Researcher: How does a binder grip a surface where acidic and basic side chains crowd around exposed hydrophobic ones? That is the problem at this site on a SUKH-3 domain containing protein from Actinomycetes.

The target sequence is: MARVTDFSAEAKDALFAAGWTPGRRVDIADWCARLTESGVAVHDSAKAFLAEFGKISIEFSGKGISRAREAFSIDPSLCLGEEGRFFEWGQLIGKIIVPVGELDEGRSFLGIDEDGAIYLVVDWLGKFGSGCAGIESLVLGVAPETIYDSYPKS

The starting minibinder, of 87 residues, is: RKFVYLEDDEYEELLERGEKASDEELPEVFKDFVNEKREERGEEPLSDEELDKAAERFRKDFAKYREYISEGGDKMNYIRFKRVRPV

Computed backbone of the complex, before any changes:
């Protein structure tokens, strides 16, 4: 459970404006059912994250700390049909990456692993950080660490 | 979801062409550029519907690009995270 003191003032202000407060919980049952039907192993870190931050959408523009700040939405339904992409990346790094949303109106997807690390997922893989630090990176426009800059060649 | 892929240097060139165009011209700038690069690669042309959809997204992206630059953002950092486009 995230606390106000886990975020910088700017990130906290943006999260509050988007509807987050400490102790927030939303119903995740439909998301978990749909993900499970698609073959996704929905781990406890994903459930905790979705229960607290699910349905949050933040619109941003302009310069961030080390990248442009981009809109993001925490909604696994936005990843419908892309589950295989998350599975393949998870296999490559030895993690289970659960789809949790979109960044930049679908330019890339967001995933979370069993340790709470948040990823940029598309034809390359980036890592924003874990838990509140990962959310902070999304809100403030911190570039993810590049894990793979493209799919490994077969 | 179908994506239009451009290399960093290709996307940089696209932005430079967009910088010389009016807002009304941006969709055609995008379509011409993408068709050119896909032909060079031997890739199947996108349908008109796919191109129209991607061109509208580029028009919106370009407005965000101008704002980012006007605030002192680094062009190459922008390019690094924008080269992949949903159709």
């Amino acid at each position: 459970m995230a606390r106000v003191t886990d975020f910088s003032a700017e990130a906290k202000d943006a999260l509050f404006a988007a509807g987050w407060t400490p102790g927030r919980r939303v119903d995740i049952a439909d998301w978990c059912a749909r993900l499970t039907e698609s073959g996704v192993a929905v781990h406890d870190s994903a459930k905790a994250f979705l229960a607290e931050f699910g349905k949050i959408s933040i619109e941003f523009s302009g310069k961030g700390i080390s990248r442009a700040r981009e809109a993001f939405s925490i909604d696994p339904s936005l990843c419908l049909g892309e589950e295989g992409r998350f599975f393949e990346w998870g296999q490559l790094i030895g993690k289970i990456i659960v789809p949790v949303g979109e960044l930049d109106e679908g330019r890339s997807f967001l995933g979370i692993d069993e340790d709470g690390a948040i990823y940029l997922v598309v034809d390359w893989l980036g890592k924003f950080g874990s838990g509140c630090a990962g959310i902070e990176s999304l809100v403030l426009g911190v570039a993810p660490e590049t894990i793979y800059d493209s799919y490994p060649k077969s | 979801r179908k994506f239009v892929y451009l290399e960093d240097d290709e996307y940089e060139e696209l932005l430079e062409r967009g910088e010389k165009a009016s807002d009304e011209e941006l969709p055609e700038v995008f379509k011409d550029f993408v068709n050119e690069k896909r032909e060079e690669r031997g890739e199947e042309p996108l349908s008109d519907e796919e191109l129209d959809k991607a061109a509208e997204r580029f028009r919106k992206d370009f407005a965000k690009y101008r704002e980012y630059i006007s605030e002192g953002g680094d062009k190459m950092n922008y390019i690094r995270f924008k080269r992949v486009r949903p159709v």

Modeller: Each substitution has to be weighed for both shape and charge. All structures and binding outcomes here are computed, not measured. Each variant is compared with its parent, the best design up to that point.

Researcher: Take Y5D, K64Y and E71S together. Binder Y5 has no stable contact, K64 forms salt bridges with target E70 and D104, and binder E71 hydrogen-bonds to the target's K63 backbone. Should I worry about binding?

Modeller: Yes, it is predicted to worsen greatly, so the parent stays. No reliable bound arrangement emerges. Losing the salt bridges may contribute, but the substitutions cannot be separated.

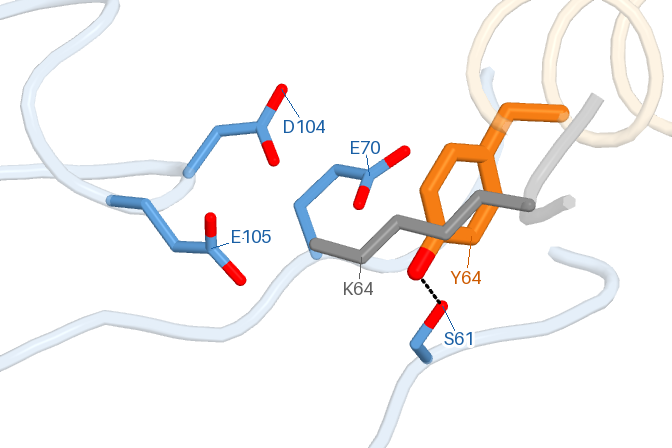
K64Y near target S61, E70, D104 and E105, with the old side chain gray, the new one orange and target residues blue. Each close-up shows one of several predicted models, with close polar atoms joined by dashes; the text counts only contacts that most of the models share.

Researcher: Binder K82, in helix 4, also pairs with target E70 and D104, and lies against target R107, bonding to it through the backbone. Does K82Y reduce affinity?

Modeller: No, predicted affinity is about the same, and K82 stays. Tyrosine keeps the backbone bond and hydrogen-bonds to target E70 and the A68 backbone, which may offset the lost salt bridges.

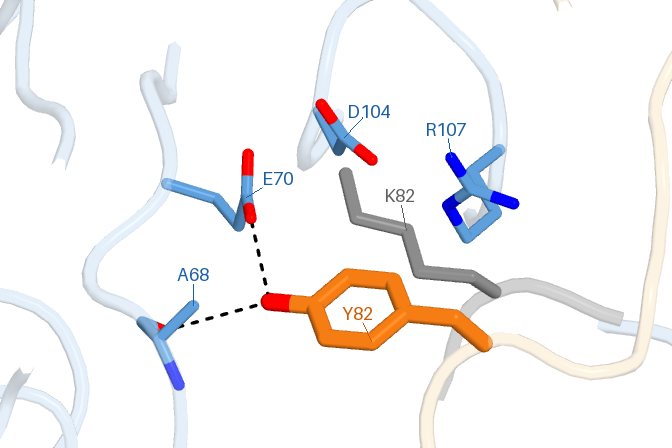
K82Y among target A68, E70, D104 and R107.

Researcher: In the same helix, Y78 rests on target A68. Would you expect Y78K to help engagement?

Modeller: No, it is expected to hinder it, and is dropped. Lysine still touches A68 and pairs with target E70, but the binder shifts, and its R1 loses target E82, G106 and F109. The new salt bridge apparently cannot make up for that.

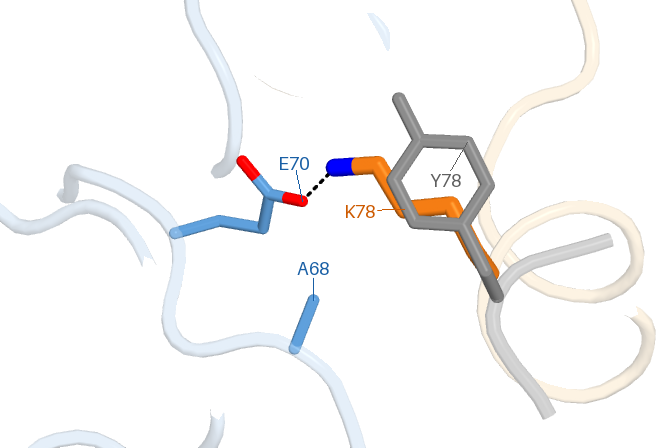
Y78K beside target A68 and E70.

Researcher: What is your verdict on F3Y with Y78R? Binder F3, in strand 1, sits against target F109 and V122, while binder Y78 meets target A68.

Modeller: A large predicted hindrance, so neither is kept. The model cannot place this binder with confidence, leaving no contacts to explain why.

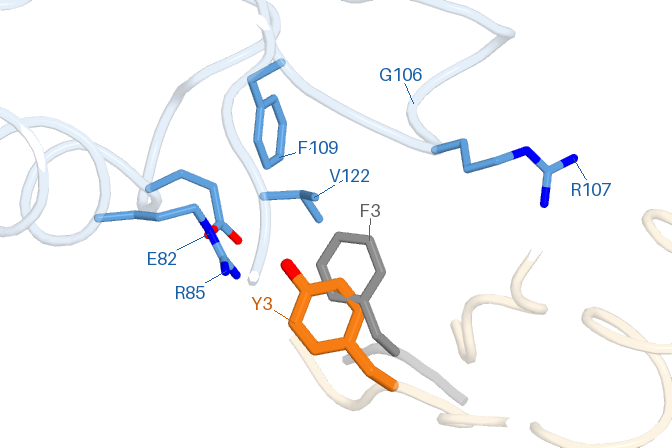
F3Y, with the variant laid onto the parent's pose, near target R107, F109 and V122.

Researcher: Binder R85, in strand 2, holds its positive charge near target R107. Might R85K wreck binding?

Modeller: No, it seems to leave predicted binding alone, and the parent stays. Lysine puts the same charge beside R107, so any repulsion probably persists.

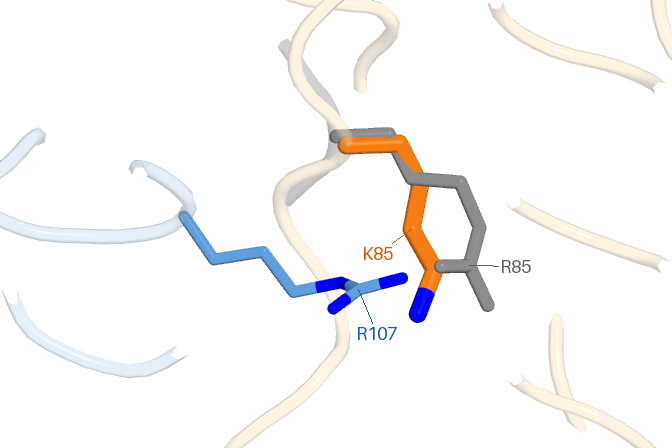
R85K next to target R107.

Researcher: Do D61S, F81M and V84N together reduce affinity? Binder D61, in helix 3, pairs with target R107 but lies near acidic D104. Binder F81 touches target R67, W124, A143 and P144, and binder V84 makes a backbone bond to target R107.

Modeller: No, they raise predicted affinity greatly, and this becomes the parent. Binder S61 only grazes target R107, M81 lies against target R67 and P144, and N84 skims target D123. Relief of repulsion from D104 or a more adaptable side chain at 81 could contribute, but no single substitution can take the credit.

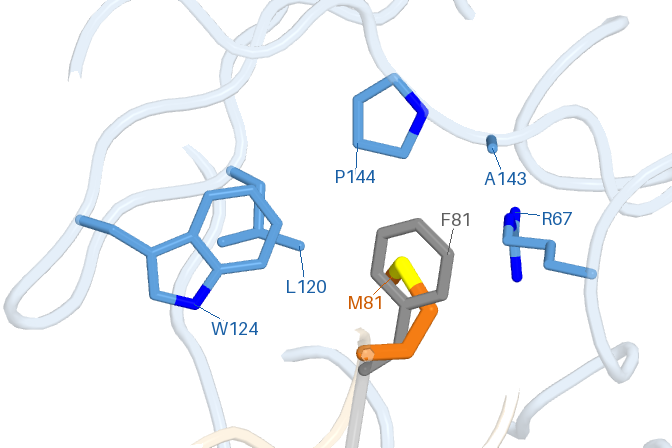
F81M among target R67, L120, W124, A143 and P144.

Researcher: In this parent, binder E71 bonds to the target's K63 backbone and Y78 touches target A68. Binder loop residue R83 meets target W124 and pairs with D149. Would E71R, Y78A and R83H help?

Modeller: No, they are predicted to hinder engagement severely, and none is kept. R71 still touches K63 without the hydrogen bond, A78 makes no lasting contact, and H83 keeps W124 but loses D149. These losses may add up.

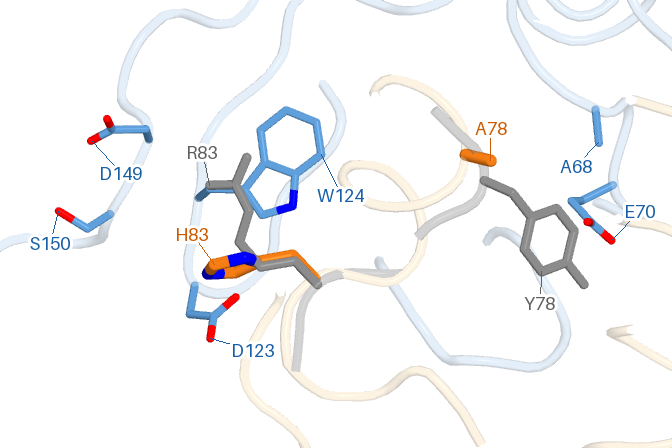
R83H and Y78A with target A68, E70, W124 and D149.

Researcher: Binder R85 now touches target V122, makes a backbone bond to R107 and sits near the target's own R85. Is R85V a help, a hindrance or neither?

Modeller: A predicted help, and it is carried forward. Valine hardly reaches target R107, but the binder shifts and its R1 regains target E82, G106 and F109. Removing positive charge near the target's arginines is a plausible reason, consistent with lysine making no difference.

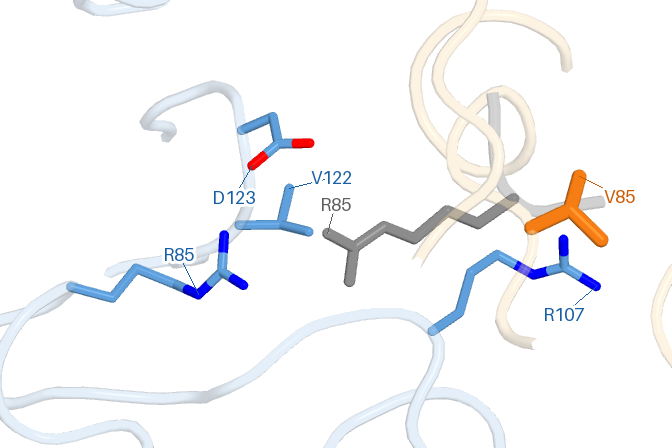
Binder R85V near target R85, R107, V122 and D123.

Researcher: Binder M81 now nestles among target R67, L120, W124 and P144. Should M81W worry me?

Modeller: Yes, binding is predicted to worsen sharply, so M81 stays. Tryptophan keeps most of those neighbours and reaches target A143, but loses L120. Its large, rigid ring probably cannot settle where methionine does.

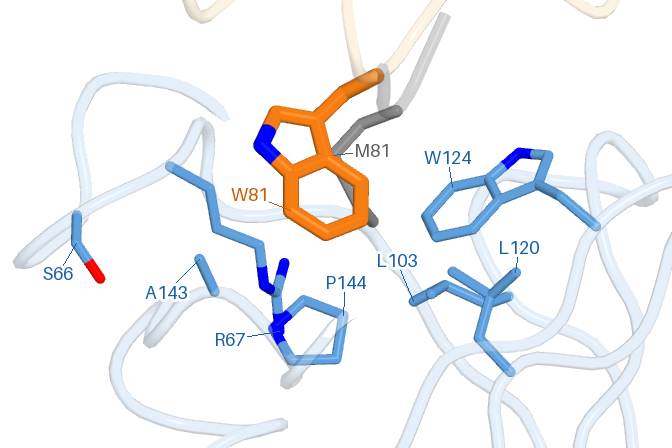
M81W among target R67, L120, W124, A143 and P144.

Researcher: Binder N84, in strand 2, now touches target V122, hydrogen-bonds to D123 and makes a backbone bond to R107. Does N84F reduce affinity?

Modeller: Yes, computed affinity falls, and the parent stays. Phenylalanine keeps the backbone bond but lies against target D123 and W124 instead of V122. Binder F3 also loses target F109, and binder Y5 loses D123, suggesting that the ring disturbs strand 1.

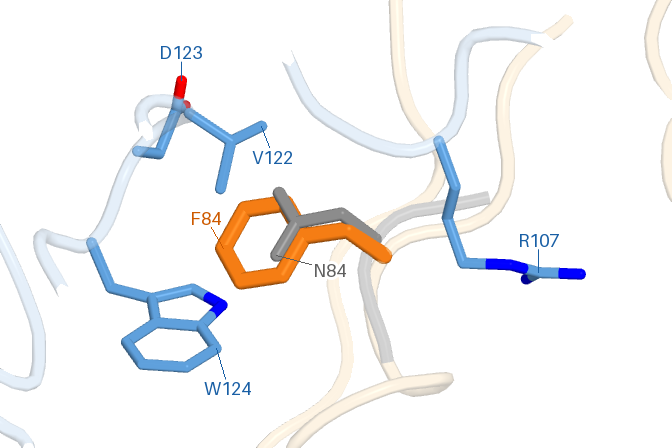
N84F beside target R107, V122, D123 and W124.

Researcher: Binder Y68, in helix 3, lies across target loop residues K63, R67 and A68. Would you expect Y68F to help?

Modeller: No, modelled engagement seems unaffected, and Y68 stays. Phenylalanine touches the same residues, so the hydroxyl appears dispensable.

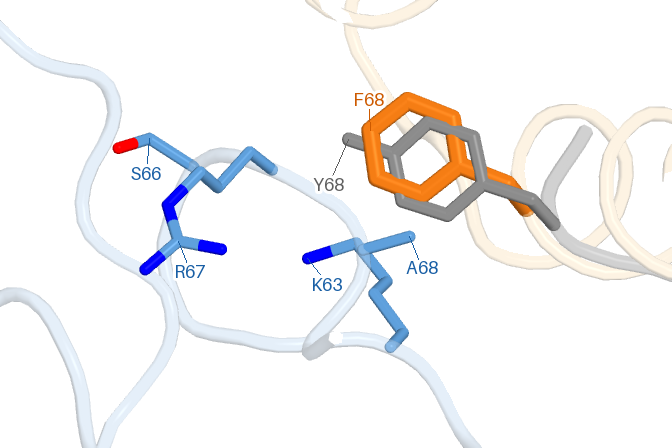
Y68F against target K63, S66, R67 and A68.

Researcher: What is your verdict on Y68Q, K82V and V85T? Binder Y68 covers that loop, K82 pairs with target E70 and D104, and V85 just brushes target R107.

Modeller: Neither help nor hindrance in the predictions, so the parent stays. Q68 scarcely reaches target A68, V82 loses the salt bridges but keeps its backbone bond and packing with R107, and T85 remains peripheral. The contacts do not readily explain why these losses cost so little.

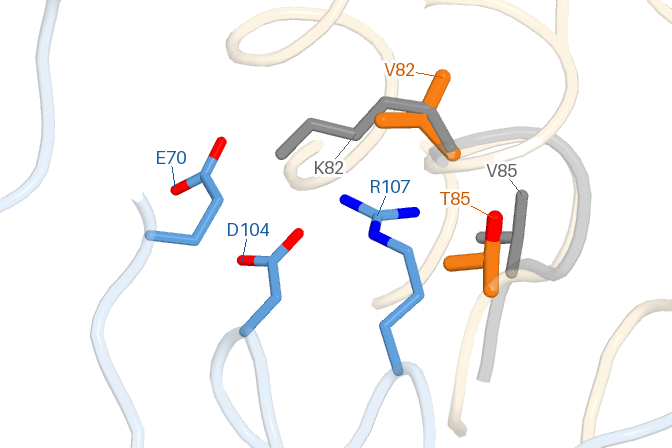
K82V and V85T near target E70, D104 and R107.

Researcher: Could G72D, N84K and P86E wreck binding? Binder G72, in a loop, grazes target K63. Binder N84 engages target R107, V122 and D123, and binder P86 rests on R107.

Modeller: Yes, predicted binding is far worse, and all are dropped. D72 stays marginal, K84 retains only its backbone bond, and E86 skims target E105 and R107. Binder F3 also loses target F109 and V122. Poorer packing along the strands may be responsible, though no substitution is isolated.

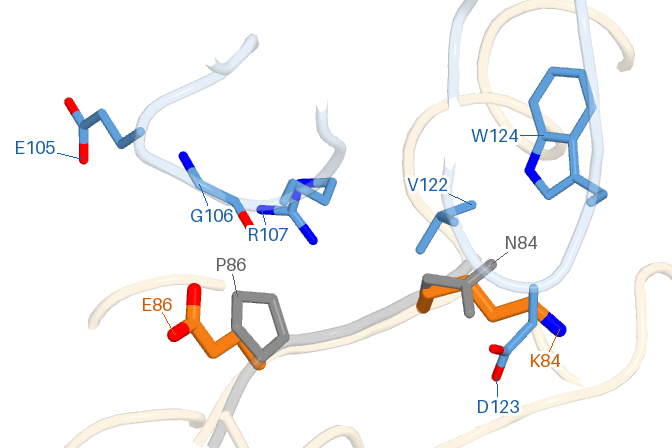
N84K and P86E with target E105, R107, V122 and D123.

Researcher: Do Y78W and N84V together reduce affinity? Binder Y78 has no persistent contact in this parent, while N84 meets target R107, V122 and D123.

Modeller: No, predicted affinity rises, and both are carried forward. W78 reaches target A68, and V84 keeps R107 and V122 while giving up the D123 hydrogen bond. Binder R80 also trades target T146 for D149. Better hydrophobic packing could explain the gain, from either substitution or both.

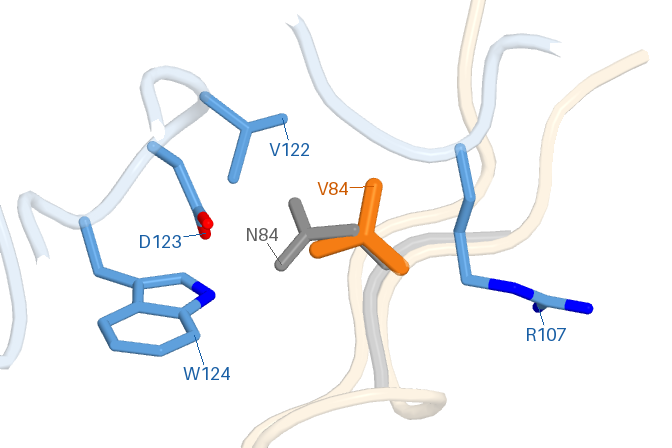
N84V beside target R107, V122, D123 and W124.

Researcher: Binder Y5 touches target D123, and K82 still pairs with target E70 and D104. Would Y5F with K82N help engagement?

Modeller: No, predicted engagement is much the same, and the parent stays. F5 touches target D123 and S150. N82 loses the salt bridges but keeps the backbone bond to target R107 and hydrogen-bonds to it through its side chain too. Positive charge again seems optional here.

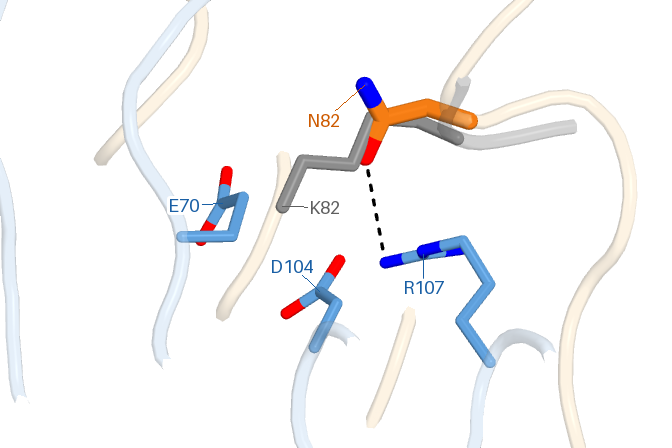
K82N near target E70, D104 and R107.

Researcher: Binder F3 lies against target R107, F109 and V122. Is F3Y alone a help, a hindrance or neither?

Modeller: Neither, by prediction, so F3 stays. Tyrosine preserves that packing and bonds to the target's G106 backbone. This points to Y78R as the trouble in the earlier pair, although the parent differs.

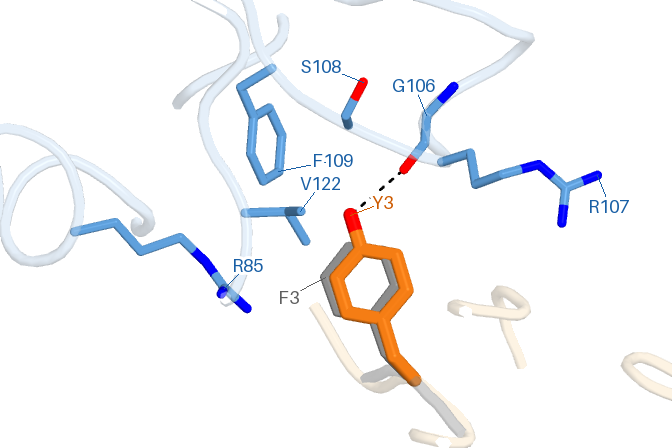
F3Y among target G106, R107, F109 and V122.

Researcher: Binder R1 pairs with target E102, touches F109 and hydrogen-bonds with L78, E82 and G106. Should I worry about R1E?

Modeller: No, modelled binding hardly changes, and R1 stays. Glutamate makes no stable contact, but binder K2 forms a salt bridge with target E82, which may partly compensate.

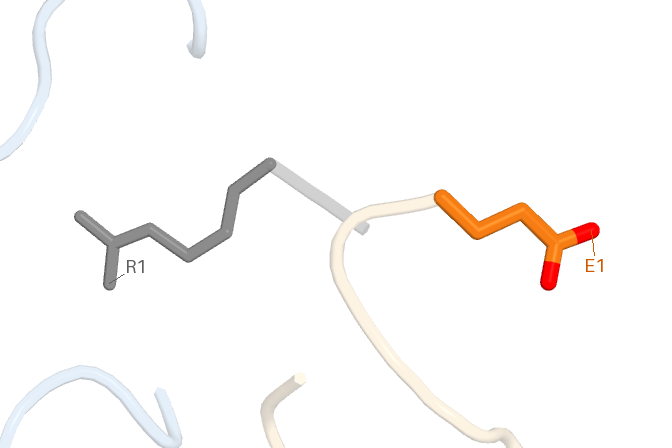
R1E, with the parent laid onto the new pose and no target residue close enough to draw.

Researcher: Which design ranks highest overall?

Modeller: The one carrying D61S, Y78W, F81M and R85V, with position 84 back at its starting valine. It is predicted to bind far better than the start, with a confidently modelled interface.

Its sequence is: RKFVYLEDDEYEELLERGEKASDEELPEVFKDFVNEKREERGEEPLSDEELDKAAERFRKSFAKYREYISEGGDKMNWIRMKRVVPV

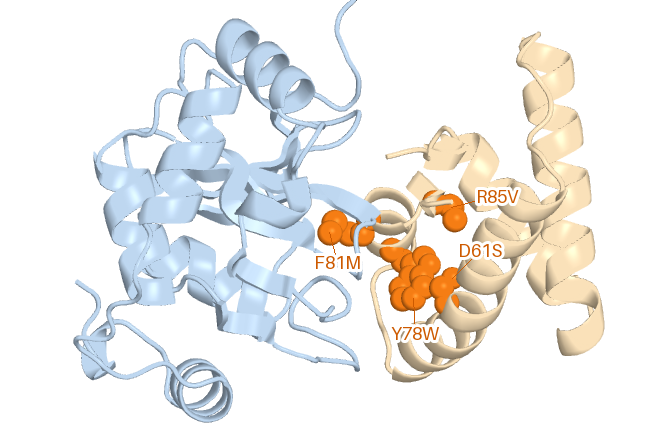
The whole final complex, with the target pale blue, the binder pale orange and side chains that differ from the start as orange spheres.

Researcher: What does this target want from a binder?

Modeller: The predictions favor well-fitted hydrophobic side chains, along with backbone bonds from binder positions 82 and 84 to target R107. They favor flexible methionine at 81 against target R67, L120, W124 and P144, an aromatic ring at 3 over target F109 and V122, and a small, uncharged residue at 85. Tryptophan at 78 against target A68, compact valine or asparagine at 84 and serine at 61 also appear suitable, though their gains come from combined substitutions.

Binder positions 1, 68 and 82 tolerate change despite their contacts, so a salt bridge need not be essential. The predictions argue against tryptophan at 81, phenylalanine at 84 and positive charge at 78 or 85. Less certainly, they favor keeping the polar contacts of binder K64 and R83 with the target's acidic residues.